# Fitting a minibinder to the metal-binding domain of an Ada protein

How can a small helical protein grip a surface where arginines and lysines crowd around threonines, cysteines and a few nonpolar side chains? It has to accommodate positive charge, cover exposed carbon and find partners for the polar groups it takes away from water. That was the problem posed by a loop-rich site on the target, an Ada DNA repair metal-binding domain-containing protein from Alphaproteobacteria.

Target sequence: MFEAELDDARWAQVQSRDRAADGRFWCVVATTRIYCRPSCPARPHRRNVSFHDSLASARATGARACKRCDPDAA

Starting binder, 86 residues: HNKRKGKKMLKKMIKLLKEGKEEEAEKIKDEILKFLEKQAGKPSAYEKAKKWFEKAGELNKDNYKKMDEDDADFFFDNLWDDVVMG

Predicted structure:
């Protein structure tokens, strides 16, 4: 499976705010430098989101934890 | 009142950066920091807010230019929640 196809599936879970995805991956928003859980109520543009399999990966980008969705507790 | 005012200030800063007016944008950033310190009522808020802006521009100052209005609103909501609301 290409990463783009995986990203499409993950994006669909983000758009539905699927809580089952929480803890499975994290979203990093490149423009704001904030990382979130998939169920976060934020509305980032798809083009600015990268998907990460772990908190360590999301943190390694230098992004800060979202204060609204508490992704560290996912 | 105050959160909406802060969002307008951030959007003005971003517009100035897109126009290449870096010195004017820096002045607005400083105004935002002082505004947030006043809203929080504690001196530590200035440095916390400064770190939020430093992180956003740390690797690529062009990141501010790429923020659309939804990004700016989201960034400011997080900044406010961390710095003002604690």
């Amino acid at each position: 499976m290409f990463e783009a196809e995986l990203d499409d599936a993950r994006w669909a879970q983000v758009q539905s705010r699927d809580r089952a995805a929480d803890g499975r991956f994290w979203c990093v928003v490149a423009t704001t430098r904030i990382y979130c859980r998939p169920s976060c109520p934020a509305r980032p543009h798809r083009r600015n989101v990268s998907f990460h399999d772990s908190l360590a990966s999301a943190r390694a980008t230098g992004a800060r934890a979202c204060k609204r969705c508490d992704p560290d507790a996912a | 009142h105050n959160k909406r005012k802060g969002k307008k200030m951030l959007k003005k800063m971003i517009k100035l950066l897109k126009e290449g007016k870096e010195e004017e944008a820096e002045k607005i950033k400083d105004e935002i920091l002082k505004f947030l310190e006043k809203q929080a009522g504690k001196p530590s808020a200035y440095e916390k807010a400064k770190k939020w802006f430093e992180k956003a521009g740390e690797l690529n100052k062009d990141n501010y230019k790429k923020m659309d209005e939804d990004d700016a609103d989201f960034f400011f909501d997080n900044l406010w929640d961390d710095v003002v609301m604690g």

Every binding verdict and every structure here came from computation, not measurement.

At the start, the binder's fifth helix laid Phe74, Phe75 and Asn78 against the target, among several aspartates, while its third helix contributed Trp52 and Lys55. Each round made replacements in the working design, the best one so far, and only improvements were carried forward.

## Round 1: Leu59 and Met67

Changing leucine 59 to tyrosine and methionine 67 to serine left a weaker predicted binder. Tyr59 reached target Ala30 and Arg33, where leucine had made no lasting contact. However, Met67 had rested on target Thr31 and Thr32, and serine only grazed Thr31. That loss may have outweighed the gains, which included new hydrogen bonds nearby, but neither replacement was tested alone.

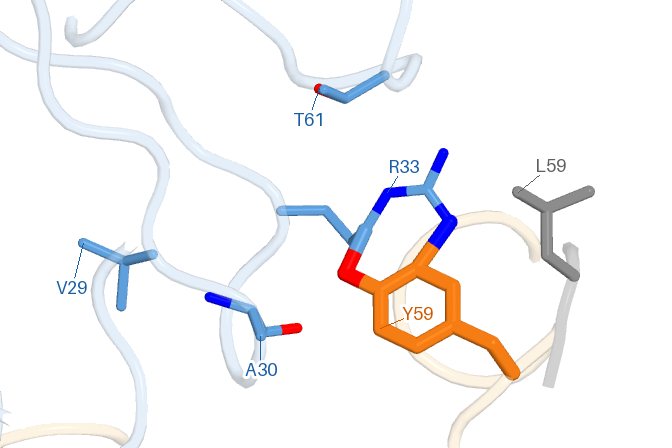
Leucine 59 to tyrosine, with the old side chain gray, the new one orange, and target Val29, Ala30, Arg33 and Thr61 blue. Dashes in these pictures mark polar contacts in a single prediction; only those that persist from model to model count as bonds in the text.

## Round 2: Phe75

When phenylalanine 75 was changed to glutamine, predicted binding went down. The ring had lain against target Thr32, and a polar amide is probably a poorer cover for threonine's methyl group. The variant could not be placed reliably, so its contacts were unknown.

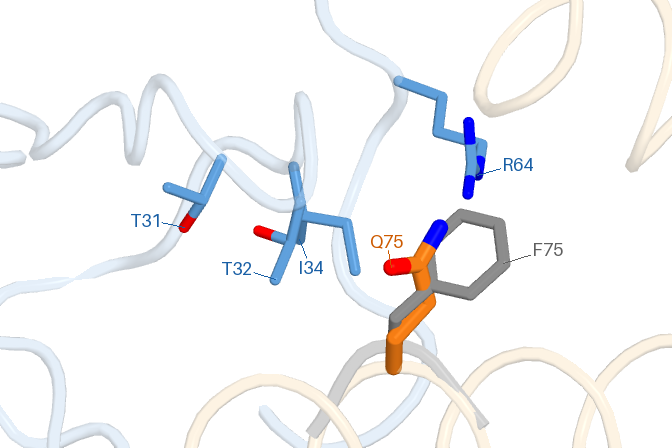
Phenylalanine 75 to glutamine, beside target Thr31, Thr32, Ile34 and Arg64.

## Round 3: Trp52 and Leu59

The effect of tryptophan 52 to aspartate with leucine 59 to aspartate was a reduction in predicted binding. Trp52 had leaned on target Ile34 and Arg64, while Leu59 had no steady partner. No dependable arrangement emerged for the variant. Acids might seem natural against a basic site, but here they apparently could not make up for the lost nonpolar surface.

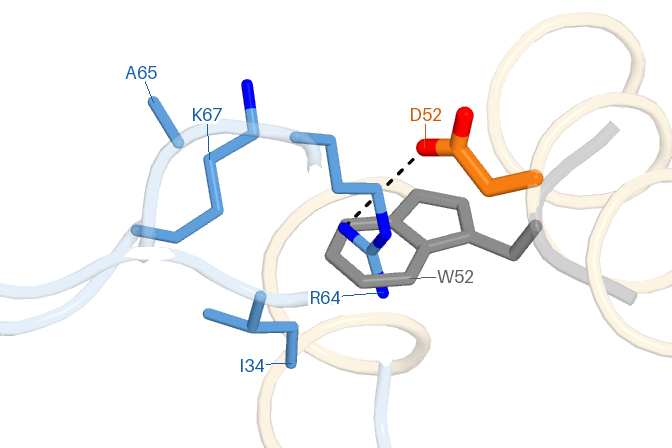
Tryptophan 52 to aspartate, near target Ile34, Arg64, Ala65 and Lys67.

## Round 4: Trp52

As far as modelled binding went, tryptophan 52 to serine was detrimental. The broad indole ring had spanned target Ile34 and Arg64, whereas serine only brushed Arg64. This single replacement suggested that the position needed reach and packing surface.

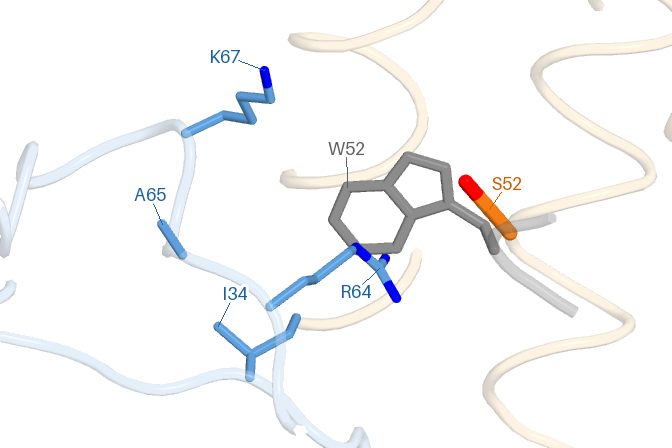
Tryptophan 52 to serine, with target Ile34, Arg64, Ala65 and Lys67.

## Round 5: Lys51 and Lys55

Changing lysine 51 to aspartate and lysine 55 to alanine gave a stronger predicted binder, and both replacements entered the working design. Position 51 only skimmed target Arg64, before and after. Ala55 gave up lysine's contact with target Gly62 but still met Arg64 and kept the backbone hydrogen bond to Arg33.

With no contact gained, the likeliest explanation was electrostatic: two positive charges had left the neighbourhood of an arginine, and a negative one had arrived. Each replacement's share was unknown.

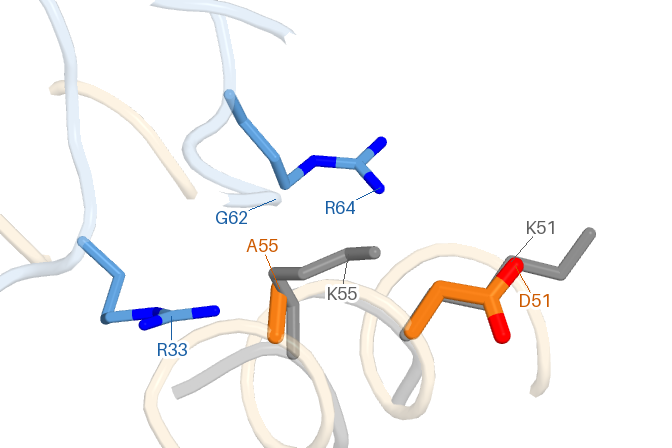
Lysine 51 to aspartate and lysine 55 to alanine, near target Arg33, Gly62 and Arg64.

## Round 6: Trp52

With tryptophan 52 changed to phenylalanine, computed binding fell. The smaller ring stayed on target Arg64 but lost Ile34, and binder Ala55 lost its backbone hydrogen bond to target Arg33. Being aromatic seemed insufficient without the span of the indole.

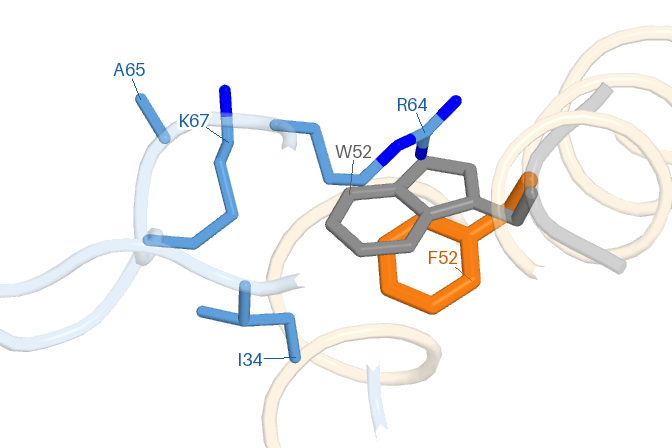
Tryptophan 52 to phenylalanine, beside target Ile34, Arg64, Ala65 and Lys67.

## Round 7: Ala56 and Lys66

Judged against the working design, the predicted effect of alanine 56 to tyrosine with lysine 66 to histidine was about neutral, and neither was kept. Ala56 had lightly touched target Thr31, Thr32 and Arg33, while tyrosine found no stable contact. Position 66 grazed target Thr31 either way. Binder Asn63 settled against target Arg33 as Ala55 lost its hydrogen bond there, perhaps an even trade.

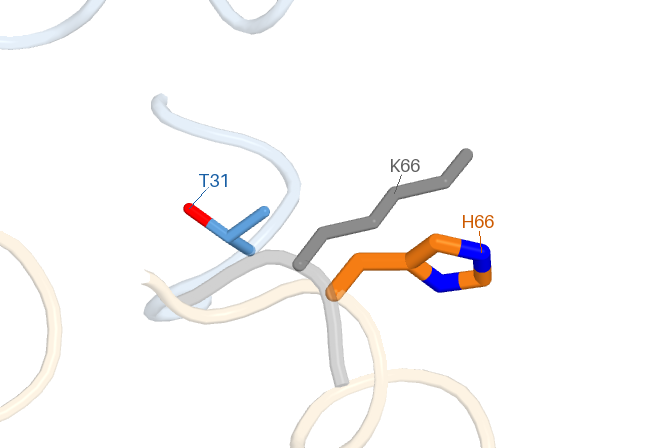
Lysine 66 to histidine, next to target Thr31.

## Round 8: Asn78

For predicted binding, asparagine 78 to valine was severely detrimental. Asparagine had nestled against target Ile34, Cys66 and Lys67 and hydrogen-bonded to the Lys67 backbone. Valine's side chain cannot form that bond, and its branching suits helices poorly. Either could have mattered, but the variant gave no trustworthy complex to inspect.

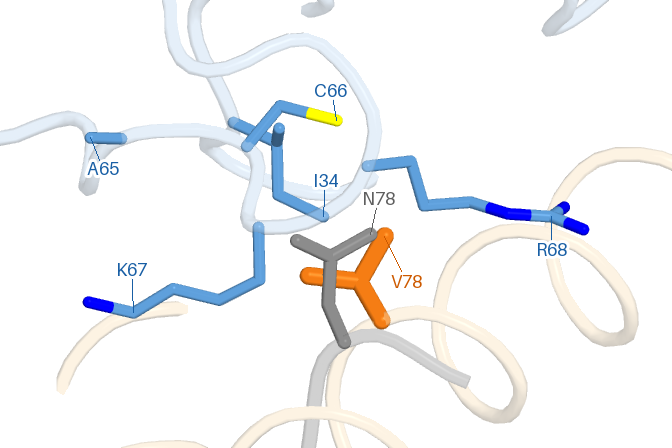
Asparagine 78 to valine, among target Ile34, Cys66, Lys67 and Arg68.

## Round 9: Asp71

Changing aspartate 71 to lysine left a far weaker predicted binder. Asp71 had hydrogen-bonded to target Thr31 and rested on Thr32. The variant's placement was uncertain, but a long, positive hydrogen-bond donor was plausibly a poor substitute for a short, negative acceptor at this basic site.

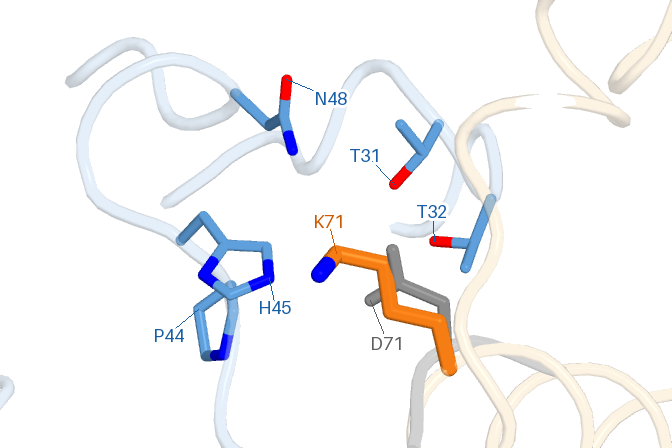
Aspartate 71 to lysine, near target Thr31, Thr32, Pro44, His45 and Asn48.

## Round 10: Trp52

When tryptophan 52 was changed to glutamate, modelled binding dropped steeply. Glutamate still lay against target Arg64, but without a salt bridge or the contact with Ile34. Binder Asp81 also lost its salt bridge to target Arg68. Serine, phenylalanine and glutamate had all let go of Ile34, suggesting that this contact was much of tryptophan's value.

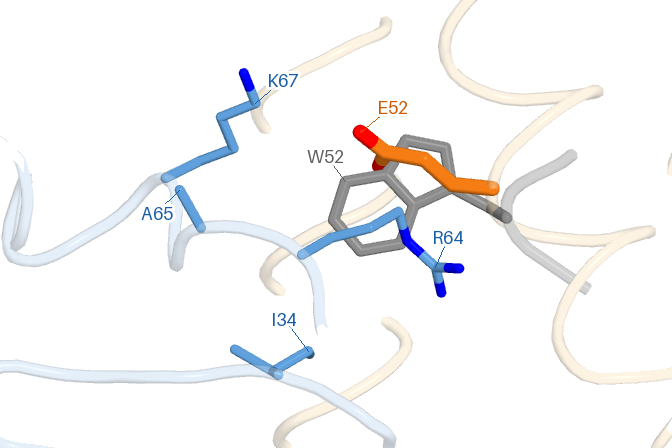
Tryptophan 52 to glutamate, with target Ile34, Arg64, Ala65 and Lys67.

## Round 11: His1 and Glu58

The effect of histidine 1 to serine with glutamate 58 to isoleucine was a predicted improvement, and both were carried forward. Neither position held a steady target contact before or after, so direct contacts did not explain it.

Elsewhere, binder Ala56 settled onto target Thr32, and binder Lys3 no longer sat near the like charge of target Arg68. Against that, binder Ala55 lost its hydrogen bond to target Arg33, and binder Asp71 its packing against Thr32. The binder may have seated itself a little differently.

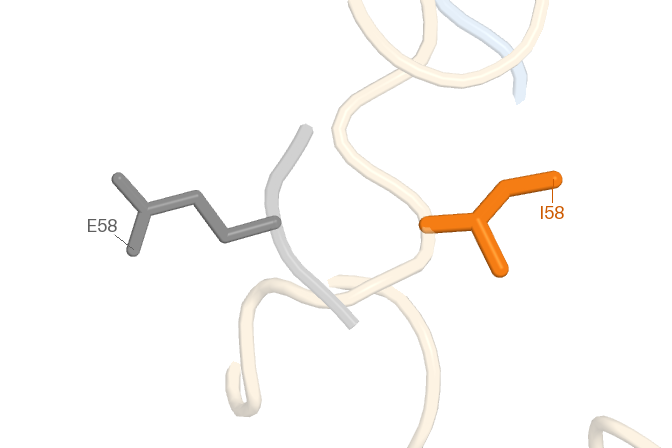
Glutamate 58 to isoleucine, with the old binder laid onto the new pose and no target residue near enough to draw.

## Round 12: Asp71

In terms of computed binding, aspartate 71 to proline was highly detrimental. The hydrogen bond to target Thr31 gave way to glancing contacts with Thr31, Thr32 and His45, and binder Met67 came off Thr32. Like lysine, proline has no side-chain acceptor, which may explain both results. It might also have distorted the helix.

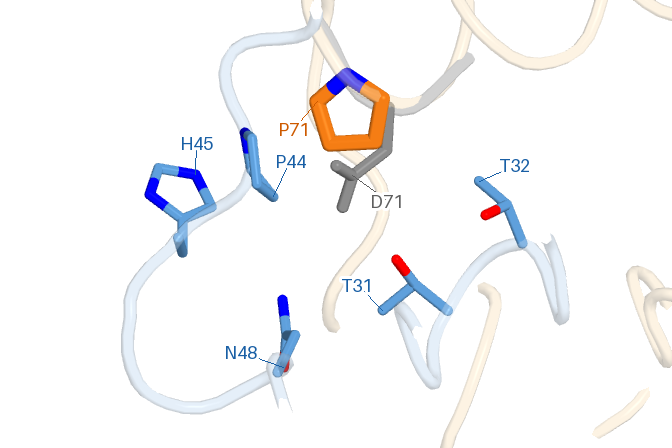
Aspartate 71 to proline, beside target Thr31, Thr32, Pro44, His45 and Asn48.

## Round 13: Ala56

Changing alanine 56 to tyrosine, this time alone, produced a much weaker predicted binder. Tyrosine covered target Thr31 as well as Thr32, but binder Met67 and Phe75 both lost Thr32, and binder Ala55 lost target Arg64. The ring appeared to displace its neighbours.

The same replacement had been tolerated in round 7, alongside His66, when it made no steady contact. Perhaps the closer seating of position 56 after round 11 had left less room.

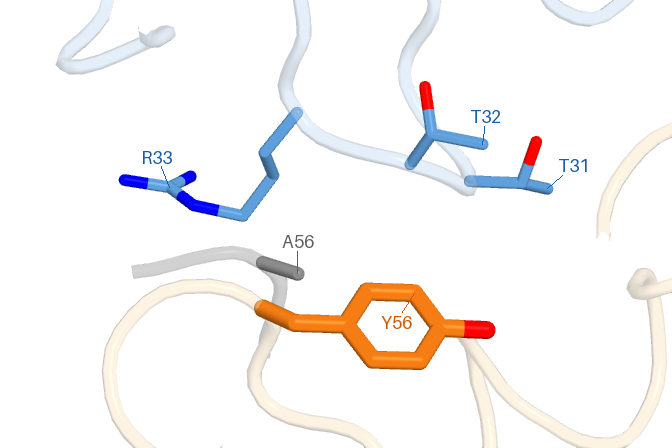
Alanine 56 to tyrosine, near target Thr31, Thr32 and Arg33.

## Round 14: Ala55 and Asn78

Once alanine 55 to arginine and asparagine 78 to serine were applied, predicted binding fell sharply. Arg55 kept alanine's contact with target Arg64 and hydrogen-bonded to the target's Gly62 backbone, but brought like charges together. Ser78 lost the hydrogen bond to the target's Lys67 backbone and only skimmed Ile34 and Lys67. Both replacements were plausible liabilities, and gains elsewhere, including a salt bridge from binder Asp51 to target Arg64, did not compensate.

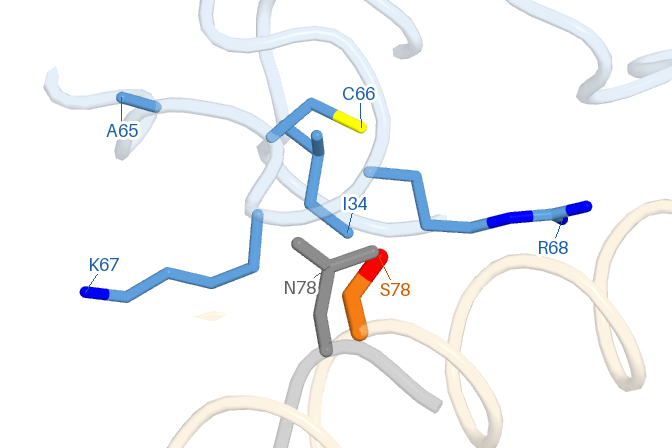
Asparagine 78 to serine, among target Ile34, Cys66, Lys67 and Arg68.

## Round 15: Phe74

Against the working design, the effect of phenylalanine 74 to methionine was an improvement in predicted binding, and it was kept. The ring had contacted target Ile34, Cys36, Cys40, Ala42 and Cys66. Methionine retained Ile34 and Ala42 but exchanged the cysteines for Val29 and Pro44.

A flexible chain may have followed this nonpolar patch better than a rigid ring. It may also have let binder Asp71 approach, since that residue gained packing against target Thr31 and a hydrogen bond to the His45 backbone.

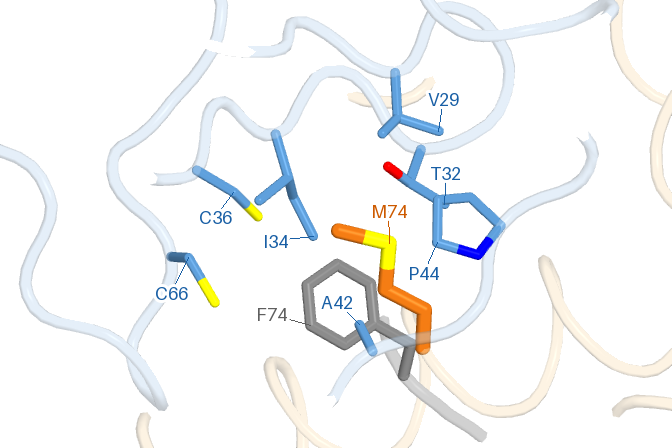
Phenylalanine 74 to methionine, among target Val29, Ile34, Cys36, Ala42, Pro44 and Cys66.

## Round 16: Asp51 and Asp82

As far as expected binding went, aspartate 51 to tryptophan with aspartate 82 to tryptophan was strongly detrimental. By now Asp51 formed a salt bridge with target Arg64, as Asp82 did with target Lys67. The tryptophans lay against those same partners, but neutral rings apparently could not replace the charge pairing. Binder Ala56 and Asn63 also lost packing against the target's threonines. The cost could not be divided between the two replacements.

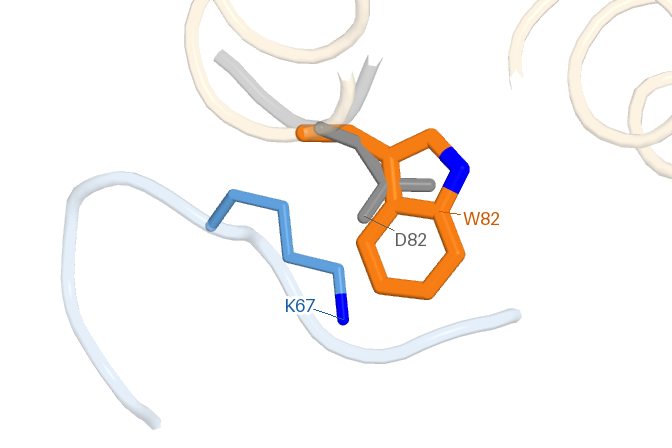
Aspartate 82 to tryptophan, next to target Lys67.

## Round 17: Ala56

Changing alanine 56 to threonine left a predicted binder about as good as the working design, so alanine stayed. Both side chains rested on target Thr32, and binder Ala55 regained its backbone hydrogen bond to target Arg33 without clear benefit. The position seemed to have room for a modest increase in size.

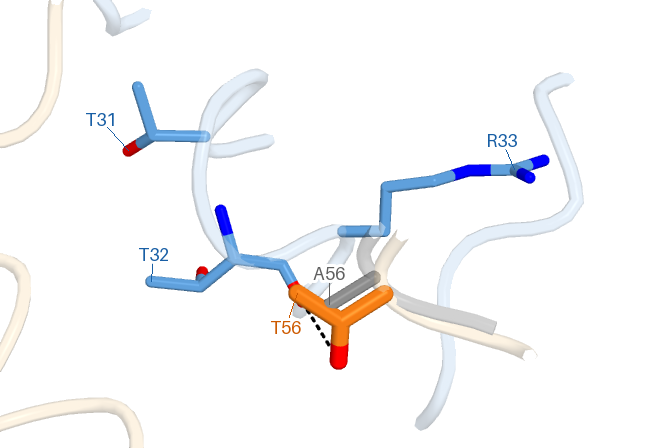
Alanine 56 to threonine, beside target Thr31, Thr32 and Arg33.

## The final design and what the target wants

The best design was the one from round 15, predicted to bind far better than the start. It carried Ser1, Asp51, Ala55, Ile58 and Met74.

Final sequence: SNKRKGKKMLKKMIKLLKEGKEEEAEKIKDEILKFLEKQAGKPSAYEKAKDWFEAAGILNKDNYKKMDEDDADMFFDNLWDDVVMG

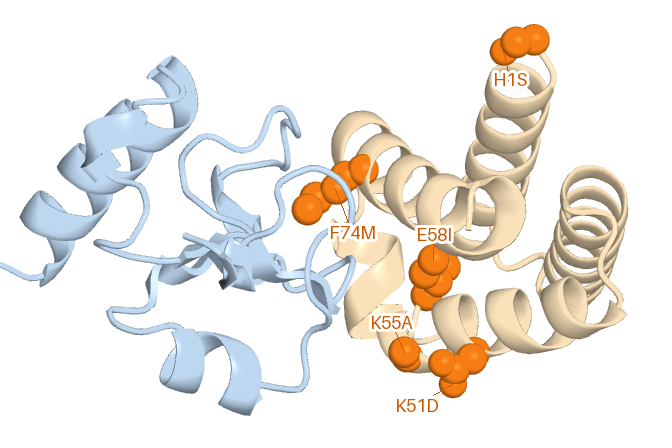
The final complex, with the target pale blue, the binder pale orange and side chains that differ from the start as orange spheres.

The predictions favored a nonpolar centre with particular shapes: binder Trp52 spanning target Ile34 and Arg64, flexible Met74 over target Val29, Ile34, Ala42 and Pro44, and Phe75 on target Thr32. Binder Met67 covered target Thr31 and Thr32, though its contribution was never isolated.

Around that centre they favored short polar side chains that could reach the target's loops. Binder Asp71 hydrogen-bonded to target Thr31, Asn48 and the His45 backbone, and binder Asn78 to the target's Lys67 backbone. Acidic binder residues Asp51, Asp82 and Asp77 paired with target Arg64, Lys67 and Arg68 respectively, although Asp77 was never varied. Small residues suited binder positions 55 and 56.

The predictions argued against shrinking Trp52, putting glutamine in place of Phe75, removing the hydrogen bonds of Asp71 or Asn78, and forcing a large ring against the target at position 56. Less certainly, because the replacements came in pairs, they also disfavored positive charge near target Arg64 and trading salt bridges for aromatic bulk.